The target was FAD synthase from the TACK group.

Target sequence: MDSEESGRKDKIVLAEGTFDLLHYGHIHYLTNAKKAGGENSKLIVIVARDKTVEKLKGRKPIIPEDQRRAIVESLKVVDEAILGYEDMDMGKVIEKIKPDIIALGYDKKEVEEYLKKYVREKNLNIEVIRIGKFGDKEPSSSSSIRKKIIEEYQSQSNSNKSE

Starting nanobody sequence: QVQLVESGGGLVQAGGSLRLSCTASGRISSIYAMAWFRQAPGKEREFLATVSLDNGKTYYMDSVKGRFTISRDKGKNTVYLQMDSLKPEDTAVYYCTAIFGGALFPLYWGQGTQVTVSS

Predicted starting complex, target first:
Amino acid sequence: MDSEESGRKDKIVLAEGTFDLLHYGHIHYLTNAKKAGGENSKLIVIVARDKTVEKLKGRKPIIPEDQRRAIVESLKVVDEAILGYEDMDMGKVIEKIKPDIIALGYDKKEVEEYLKKYVREKNLNIEVIRIGKFGDKEPSSSSSIRKKIIEEYQSQSNSNKSE
Amino acid sequence: QVQLVESGGGLVQAGGSLRLSCTASGRISSIYAMAWFRQAPGKEREFLATVSLDNGKTYYMDSVKGRFTISRDKGKNTVYLQMDSLKPEDTAVYYCTAIFGGALFPLYWGQGTQVTVSS
């Protein structure tokens, strides 16, 4: 008879990513991250900043950070979306959000291992999990979507120049 | 675990050059990018340059663009920072970092190596 105790323990699930050129793989990830926290969980999503991505990849995401954040926050399963810190400080994010669960994408096995070690060494009460891949075909990533668009634009541009 | 071993710091006259190196060991296949930061006395850490370990793309802050070059040796999991045309304002502790992808960006930091540029 402890629904209030369960409600007070409403799990906070932290998910993270760039979320440029949103696709169903993102939805699958976030939906299962929300489910991992249970019925009354809150899913908080950290969205990477433009400058941080530019520093790491040499280019900004296609969609500006404020729009990427707002788009993610509009998803039914997302309770809040926030921009990350430019200084790439994971500790600040964890300290601010105080998550019960950190849910990672399928391709983040090494990050999962790093975070599990971090949590253990810091004596934090956080469960780190990795969500399985949406096992479908293309397009299943932002990079594959970008590549396909570029290829189609170049094909169209070349056709227009064929005179 | 990732461990970072830096070397190459020292004292150099203005206009001179230094080459810093950083070798990553341990679970390096999970590193998305390696980067160089610096911290001058009394200032916050400053990001300088990064190289992606996936595709080799580099990025530089304007303050060092054209003077500093980041590069990597794929075979030895080593990155370098070639610093040319050094100025006294480049005096700082230089840190190698290993960066995991996503939006949390877990960072491993090296111990730092001192670079001192005298006039």
């Amino acid at each position: 008879m402890d629904s209030e105790e369960s409600g007070r323990k409403d799990k906070i699930v932290l998910a993270e990513g760039t979320f440029d050129l949103l696709h169903y793989g993102h939805i699958h990830y976030l939906t299962n991250a929300k489910k991992a926290g249970g019925e009354n969980s809150k899913l908080i999503v950290i969205v990477a900043r433009d400058k941080t991505v530019e520093k790491l990849k040499g280019r900004k995401p296609i969609i500006p950070e404020d729009q990427r954040r707002a788009i993610v926050e509009s998803l039914k399963v997302v309770d809040e979306a926030i921009l990350g810190y430019e200084d790439m400080d994971m500790g600040k994010v964890i300290e601010k959000i105080k998550p019960d669960i950190i849910a990672l994408g399928y391709d983040k096995k090494e990050v999962e291992e790093y975070l599990k070690k971090y949590v253990r060494e810091k004596n934090l009460n956080i469960e780190v999990i990795r969500i399985g891949k949406f096992g479908d075909k293309e397009p299943s990533s932002s990079s594959s979507i970008r590549k396909k668009i570029i290829e189609e634009y170049q094909s169209q541009s070349n056709s227009n120049k064929s005179e | 675990q990732v461990q970072l071993v830096e070397s190459g710091g020292g004292l150099v006259q203005a206009g001179g050059s230094l080459r810093l190196s950083c070798t990553a060991s341990g679970r390096i296949s999970s590193i998305y990018a390696m980067a160089w930061f610096r911290q001058a006395p009394g200032k916050e850490r400053e990001f300088l340059a990064t190289v992606s370990l996936d595709n080799g793309k580099t990025y530089y802050m304007d303050s060092v663009k054209g003077r500093f070059t980041i590069s990597r040796d794929k075979g030895k999991n080593t990155v370098y920072l070639q610093m040319d045309s050094l100025k006294p304002e480049d005096t700082a502790v230089y840190y190698c970092t290993a960066i995991f992808g996503g939006a949390l960006f877990p960072l491993y930091w090296g111990q730092g190596t001192q670079v001192t540029v005298s006039s």

All the structures and binding effects described here were computed, and none was measured.

In the first step, binder Ala33 to Asp together with Pro106 to Phe was predicted to lower affinity sharply. Ala33, in CDR1, had rested against target Leu56, and Pro106, in CDR3, against target Val111 and Tyr114. The variant could not be placed reliably on the target. A charge beside leucine or a bulky ring in the proline's space could each have been responsible. The starting design remained the current lead.

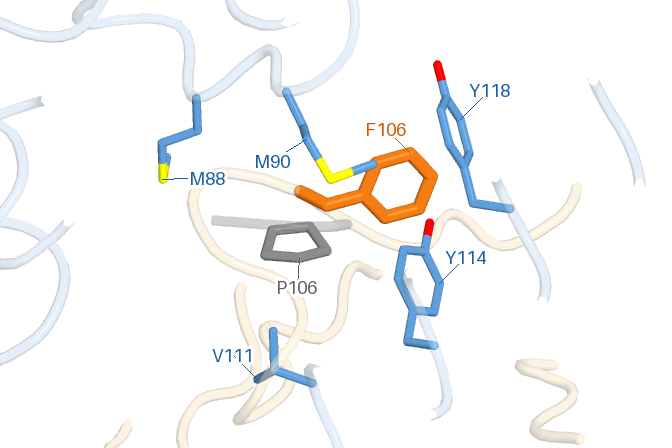
Pro106 to Phe, overlaid on the earlier pose near target Met90, Val111 and Tyr114, with the old side chain gray, the new one orange and target residues blue. In every panel, a dashed line is a polar contact in that particular model; a bond that most other predictions lack is treated as absent in the text.

Relative to the current lead, Ala103 to Tyr with Leu107 to Asn, both in CDR3, made the modelled interaction weaker. Ala103 had hydrogen-bonded through its backbone to target Glu16 and nestled against Gly17, Ile46 and Ala48, whereas Leu107 had only grazed target Met88 and Tyr114. No dependable pose emerged. Crowding by the tyrosine seemed plausible, but the two effects could not be separated.

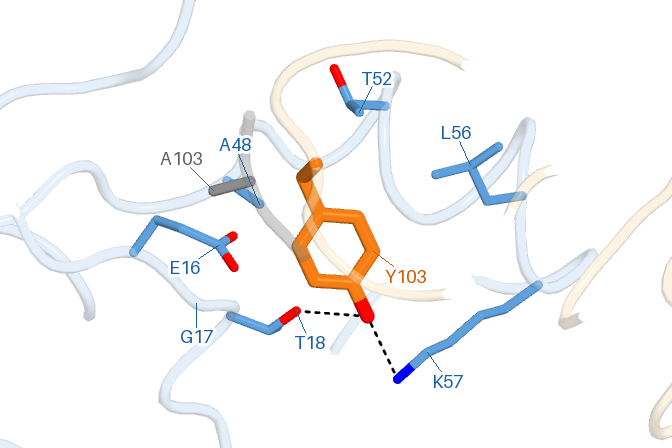
Ala103 to Tyr, with target Glu16, Gly17, Ala48 and Leu56.

The Pro106 to Ala variant was expected to bind more avidly, and it became the current lead. Alanine touched the same target residues as proline, Val111 and Tyr114, so the contacts did not explain the gain. Proline restricts the backbone and lacks an amide hydrogen, and removing it may have let CDR3 settle more comfortably.

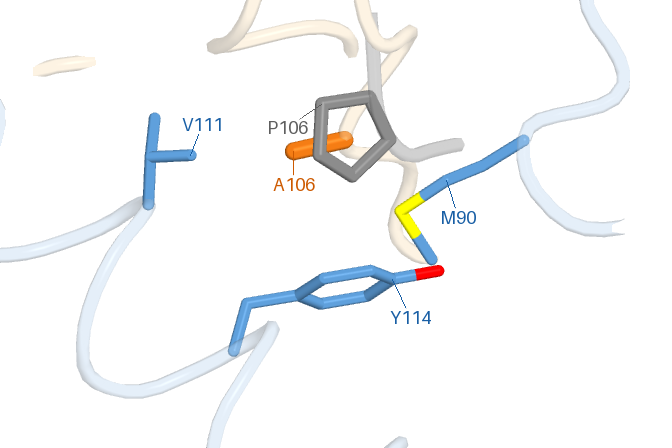
Pro106 to Ala, with target Met90, Val111 and Tyr114.

In silico, Phe100 to His lowered affinity greatly. In the current lead this CDR3 phenylalanine lay against target Glu110, and with histidine there the binder had no trustworthy placement. Histidine is also a flat ring, but smaller and more polar, which suggested that the size or hydrophobicity of phenylalanine mattered.

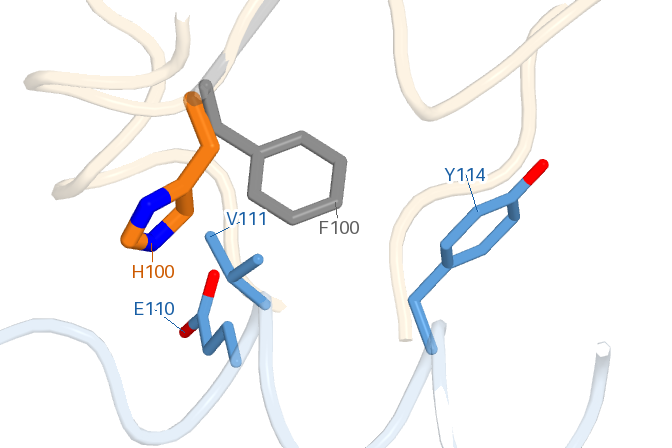
Phe100 to His, with target Glu110, Val111 and Tyr114.

Pairing Phe100 to His with Ala103 to Phe made the predicted interaction much weaker than the current lead's. His100 lay against target Val111 instead of Glu110. Phe103 kept the backbone hydrogen bond to target Glu16 and the contact with Ile46, and reached Val93 in place of Ala48. Elsewhere, binder Arg27 lost its salt bridge to target Glu113, while binder Phe105 and Tyr108 left target Thr52 and Tyr114, respectively. Since the histidine alone had been so costly, this step said little about Phe103.

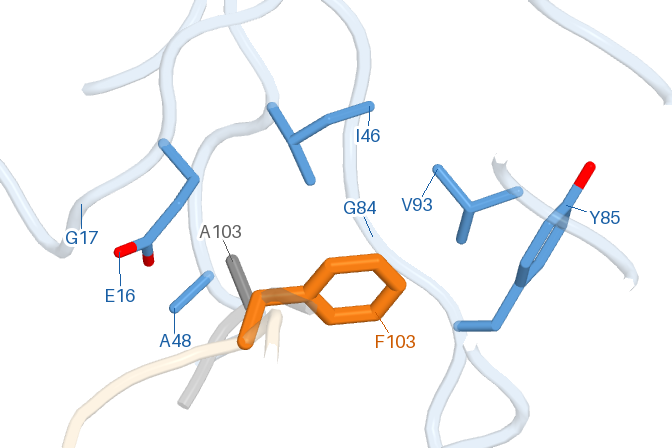
Ala103 to Phe, with target Glu16, Ile46, Ala48 and Val93.

The variant carrying Ser52 to Glu and Phe100 to Glu was expected to bind far less avidly than the current lead. Ser52, in CDR2, had just brushed target Leu56, Lys57 and Gly58. There was no reliable pose to inspect, but replacing the ring beside target Glu110 with a carboxylate probably traded packing for repulsion. The share due to Glu52 was unknown.

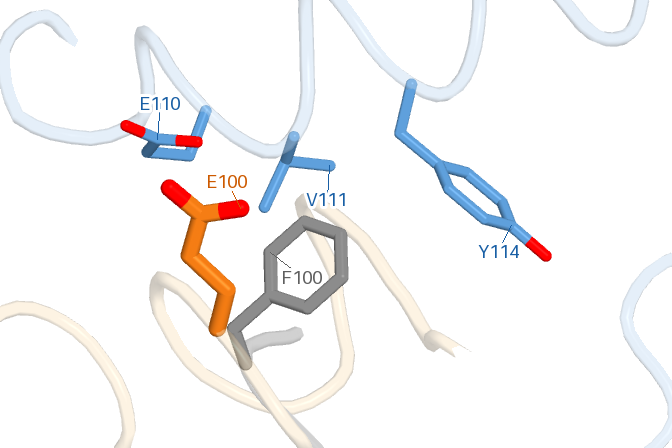
Phe100 to Glu, overlaid on the earlier pose, with target Glu110, Val111 and Tyr114.

Ser30 to Leu with Tyr108 to Pro was computed to reduce affinity steeply. Ser30, in CDR1, had scarcely reached target Glu110, while Tyr108, at the end of CDR3, had leaned on target Tyr114. The variant's placement was uncertain. Proline would remove that aromatic contact and constrain the base of the loop, although the leucine could also have contributed.

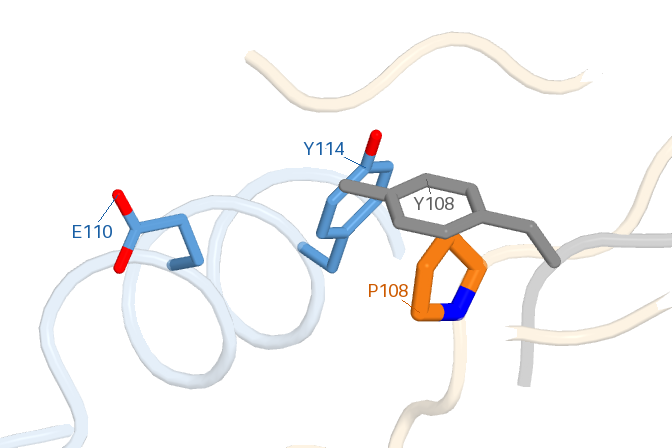
Tyr108 to Pro, with target Glu110 and Tyr114.

Against the current lead, Tyr108 to Arg made the modelled interaction weaker. The tyrosine's packing against target Tyr114 was gone, and arginine found no lasting partner on the target. A flexible, charged side chain was apparently a poor substitute for a ring here.

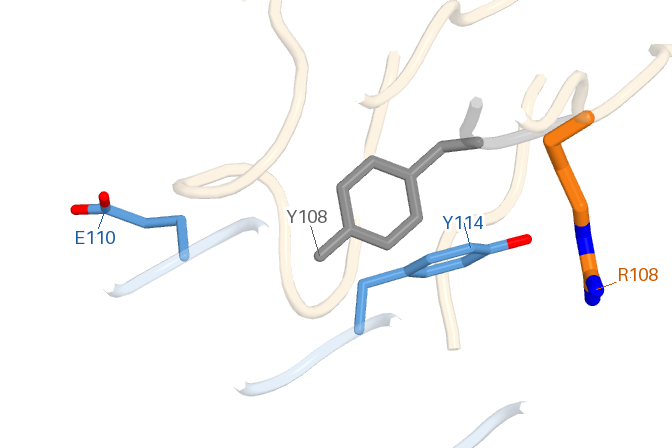
Tyr108 to Arg, with target Glu110 and Tyr114.

The variant with Ala103 to Tyr alone was predicted to bind much less avidly than the current lead. Alanine had fitted against target Ile46 and Ala48, its backbone bonded to Glu16, and the tyrosine version gave no convincing pose. Phenylalanine had been accommodated here earlier, albeit in a poor variant, so burying the hydroxyl may have been more troublesome than bulk alone.

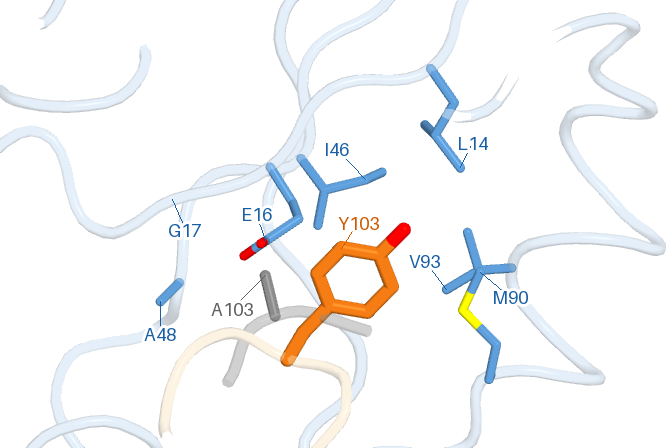
Ala103 to Tyr, with target Glu16, Ile46, Ala48, Met90 and Val93.

In silico, Ile99 to Phe with Ala103 to Phe raised affinity greatly, and both joined Ala106 in the current lead. Phe99, in CDR3, kept the isoleucine's contact with target Leu56 and added Met88. The pose shifted, and Phe103 gave up the backbone hydrogen bond and the site at target Ile46 and Ala48 to lie among target Glu16, Met90, Leu104 and Val111. Binder Val2 now packed against target Tyr114, and binder Arg27 gained a backbone hydrogen bond to it. Binder Leu104 moved from target Glu16 to Leu56, while binder Ala33 and Phe100 left target Leu56 and Glu110, respectively. The rings probably covered this largely hydrophobic surface more fully, but neither mutation could be credited alone.

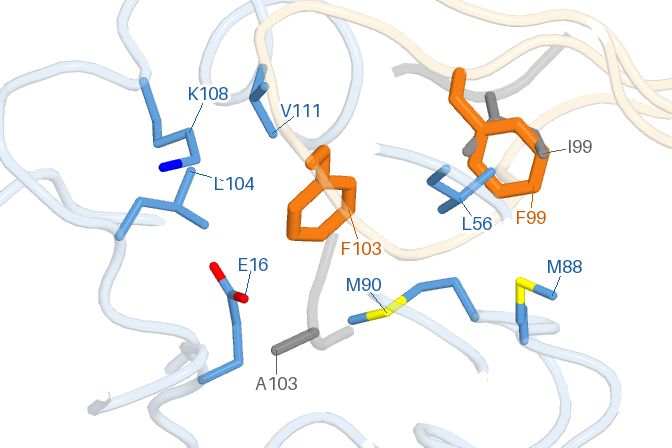
Ala103 to Phe and Ile99 to Phe, with the old binder overlaid on the new pose near target Leu56, Met88, Met90, Leu104 and Val111.

Relative to this new lead, Tyr32 to Asn with Gly101 to Ser made the predicted interaction far weaker. Tyr32, in CDR1, had covered target Leu56, and Gly101, in CDR3, had skimmed target Asp107, Lys108 and Val111. Neither replacement held a stable contact. Despite some new contacts along CDR3, binder Phe103 lost its packing against target Met90, and binder Ala106 its backbone hydrogen bond to that residue. Losing either the ring or glycine's flexibility could have unsettled the fit.

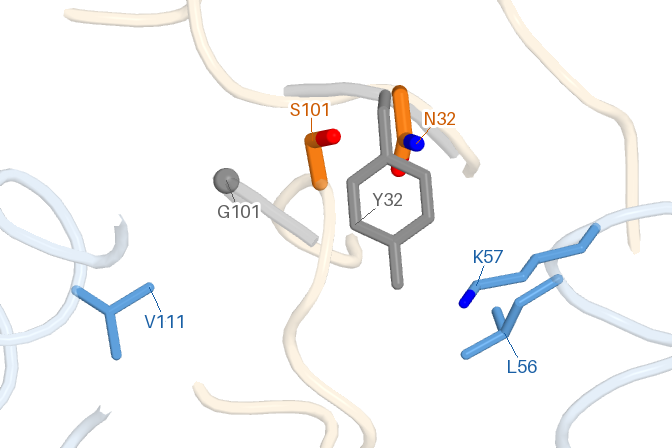
Tyr32 to Asn and Gly101 to Ser, with target Leu56, Lys57 and Val111.

The Tyr32 to Leu and Leu107 to Gln variant was expected to bind far less avidly than the current lead. Leu32 hardly reached target Leu56. Leu107 had by now been tucked among target Met90, Tyr114 and Tyr118, and glutamine offered only a backbone hydrogen bond to Tyr114. The binder shifted, gaining a salt bridge from its Asp54 to target Arg59 but losing that from its Glu44 to target Lys92. The new polar contacts apparently did not repay the lost hydrophobic packing.

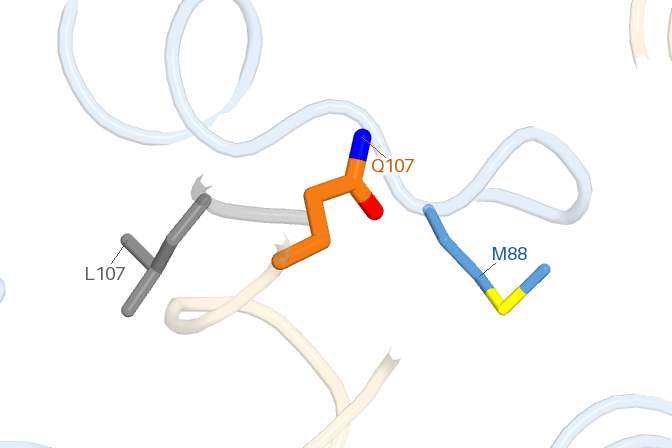
Leu107 to Gln, with the old binder overlaid on the new pose and target Met88 drawn.

Ser30 to Gly with Thr50 to Phe was computed to lower affinity sharply. Glycine removed the serine's hydrogen bond to target Glu110, while Phe50, in CDR2, kept the contact with target Lys55 and added Leu56. Binder Arg45 gained a salt bridge to target Asp89, but binder Arg27 and Tyr59 parted from target Glu113 and Glu54, respectively. A looser CDR1 or crowding in CDR2 may have outweighed the additions.

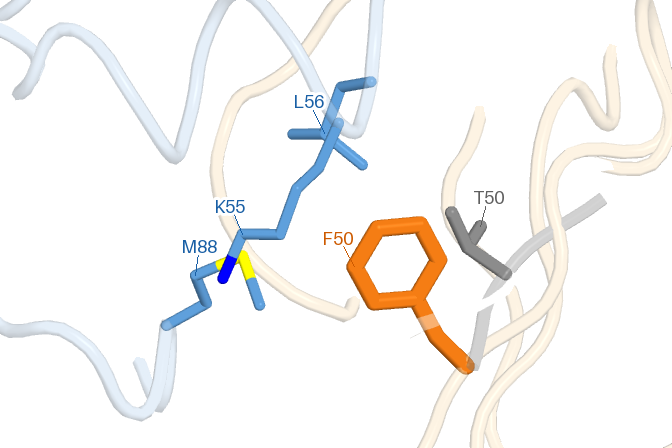
Thr50 to Phe, with target Lys55, Leu56 and Met88.

Compared with the current lead, Tyr59 to Ile with Phe103 to Pro made the modelled interaction much weaker. Tyr59, in CDR2, had lain along target Glu54 and Lys55, and Phe103 had occupied the patch around target Met90 and Val111. No reliable pose was found, perhaps because rings had been stripped from separate parts of the interface at once.

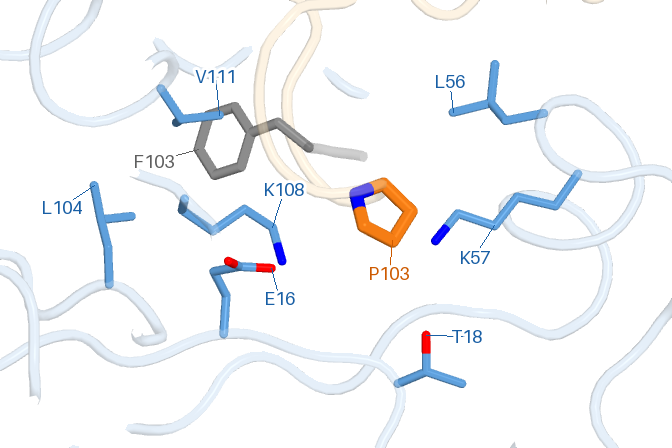
Phe103 to Pro, overlaid on the earlier pose, with target Glu16, Leu104 and Val111.

The variant with Leu107 to His and Tyr108 to Leu was predicted to bind much less avidly than the current lead. His107 touched target Met88 instead of Met90, Tyr114 and Tyr118, and Leu108 made no persistent contact. As the pose shifted, binder Val2 and Arg27 also let go of target Tyr114, and the salt bridge to target Glu113 broke. Fresh packing by binder Phe100 and Phe103 seemingly could not offset the losses around that tyrosine.

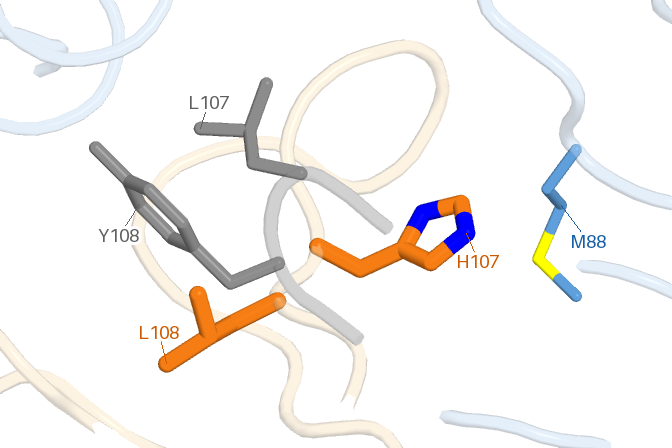
Leu107 to His and Tyr108 to Leu, with the old binder overlaid on the new pose and target Met88 drawn.

In silico, Phe103 to Leu left affinity about the same, so the current lead kept its phenylalanine. Leucine retained target Val111 but not Glu16, Met90 or Leu104. Meanwhile binder Ser30 and Phe105 gained packing against target Glu110 and Met88, respectively, and binder Thr50 hydrogen-bonded to the backbone of target Lys55. These adjustments may have compensated, and the ring itself appeared dispensable in this setting.

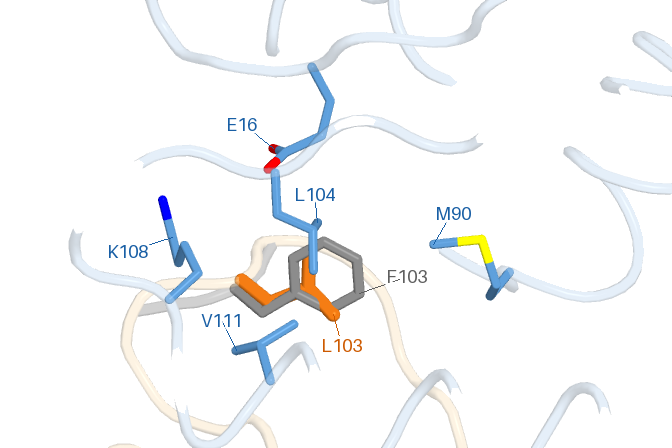
Phe103 to Leu, with target Glu16, Met90, Leu104 and Val111.

Relative to the current lead, Tyr59 to Asp made the predicted interaction far weaker. The packing against target Glu54 and Lys55 vanished, and the binder adopted a different pose in which Asp59 merely brushed target Lys117. A short carboxylate probably could not cover those long side chains as the ring had, and Glu54 may have repelled it.

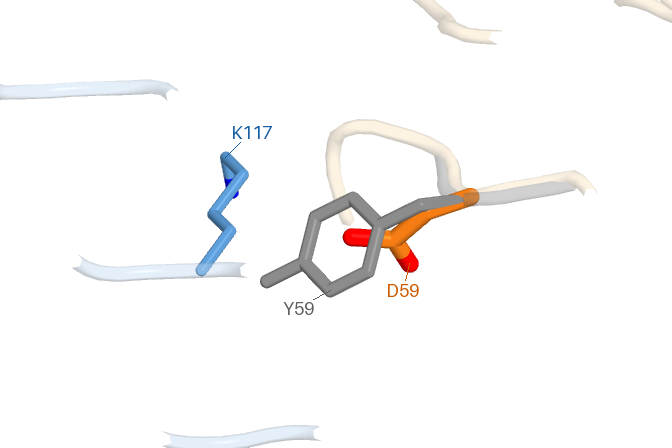
Tyr59 to Asp, with the old binder overlaid on the new pose and target Lys117 drawn.

The best design overall carried Ile99 to Phe, Ala103 to Phe and Pro106 to Ala. It was predicted to bind far better than the starting nanobody, with a confidently modelled interface.

Final sequence: QVQLVESGGGLVQAGGSLRLSCTASGRISSIYAMAWFRQAPGKEREFLATVSLDNGKTYYMDSVKGRFTISRDKGKNTVYLQMDSLKPEDTAVYYCTAFFGGFLFALYWGQGTQVTVSS

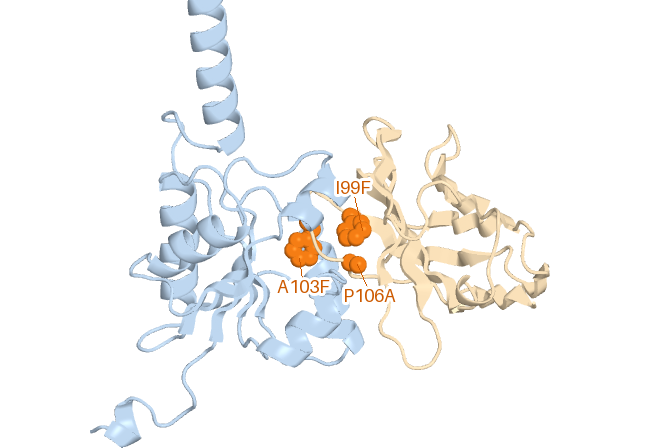
The whole final complex, with the target pale blue, the binder pale orange and the side chains that differ from the start as orange spheres.

Taken together, the predictions favored a hydrophobic CDR3 spread across target Leu56, Met88, Met90, Val111 and Tyr114. On the binder, that meant phenylalanines at 99 and 103, introduced as a pair, with leucine an acceptable alternative at 103, and phenylalanine retained at 100. Alanine was preferred to proline at 106, where the backbone ultimately hydrogen-bonded to that of target Met88 and Met90. Binder Tyr59 against target Glu54 and Lys55, and binder Tyr108 against target Tyr114, were worth keeping. So, apparently, were binder Tyr32 and Leu107, though that evidence came only from paired mutations.

The predictions disfavored histidine at binder position 100, tyrosine at 103, and charged residues in place of the rings at 59, 100 and 108. New hydrogen bonds and salt bridges did not rescue variants that gave up central packing, so the favored binder was one that kept its aromatic and aliphatic side chains closely fitted to the target's nonpolar surface.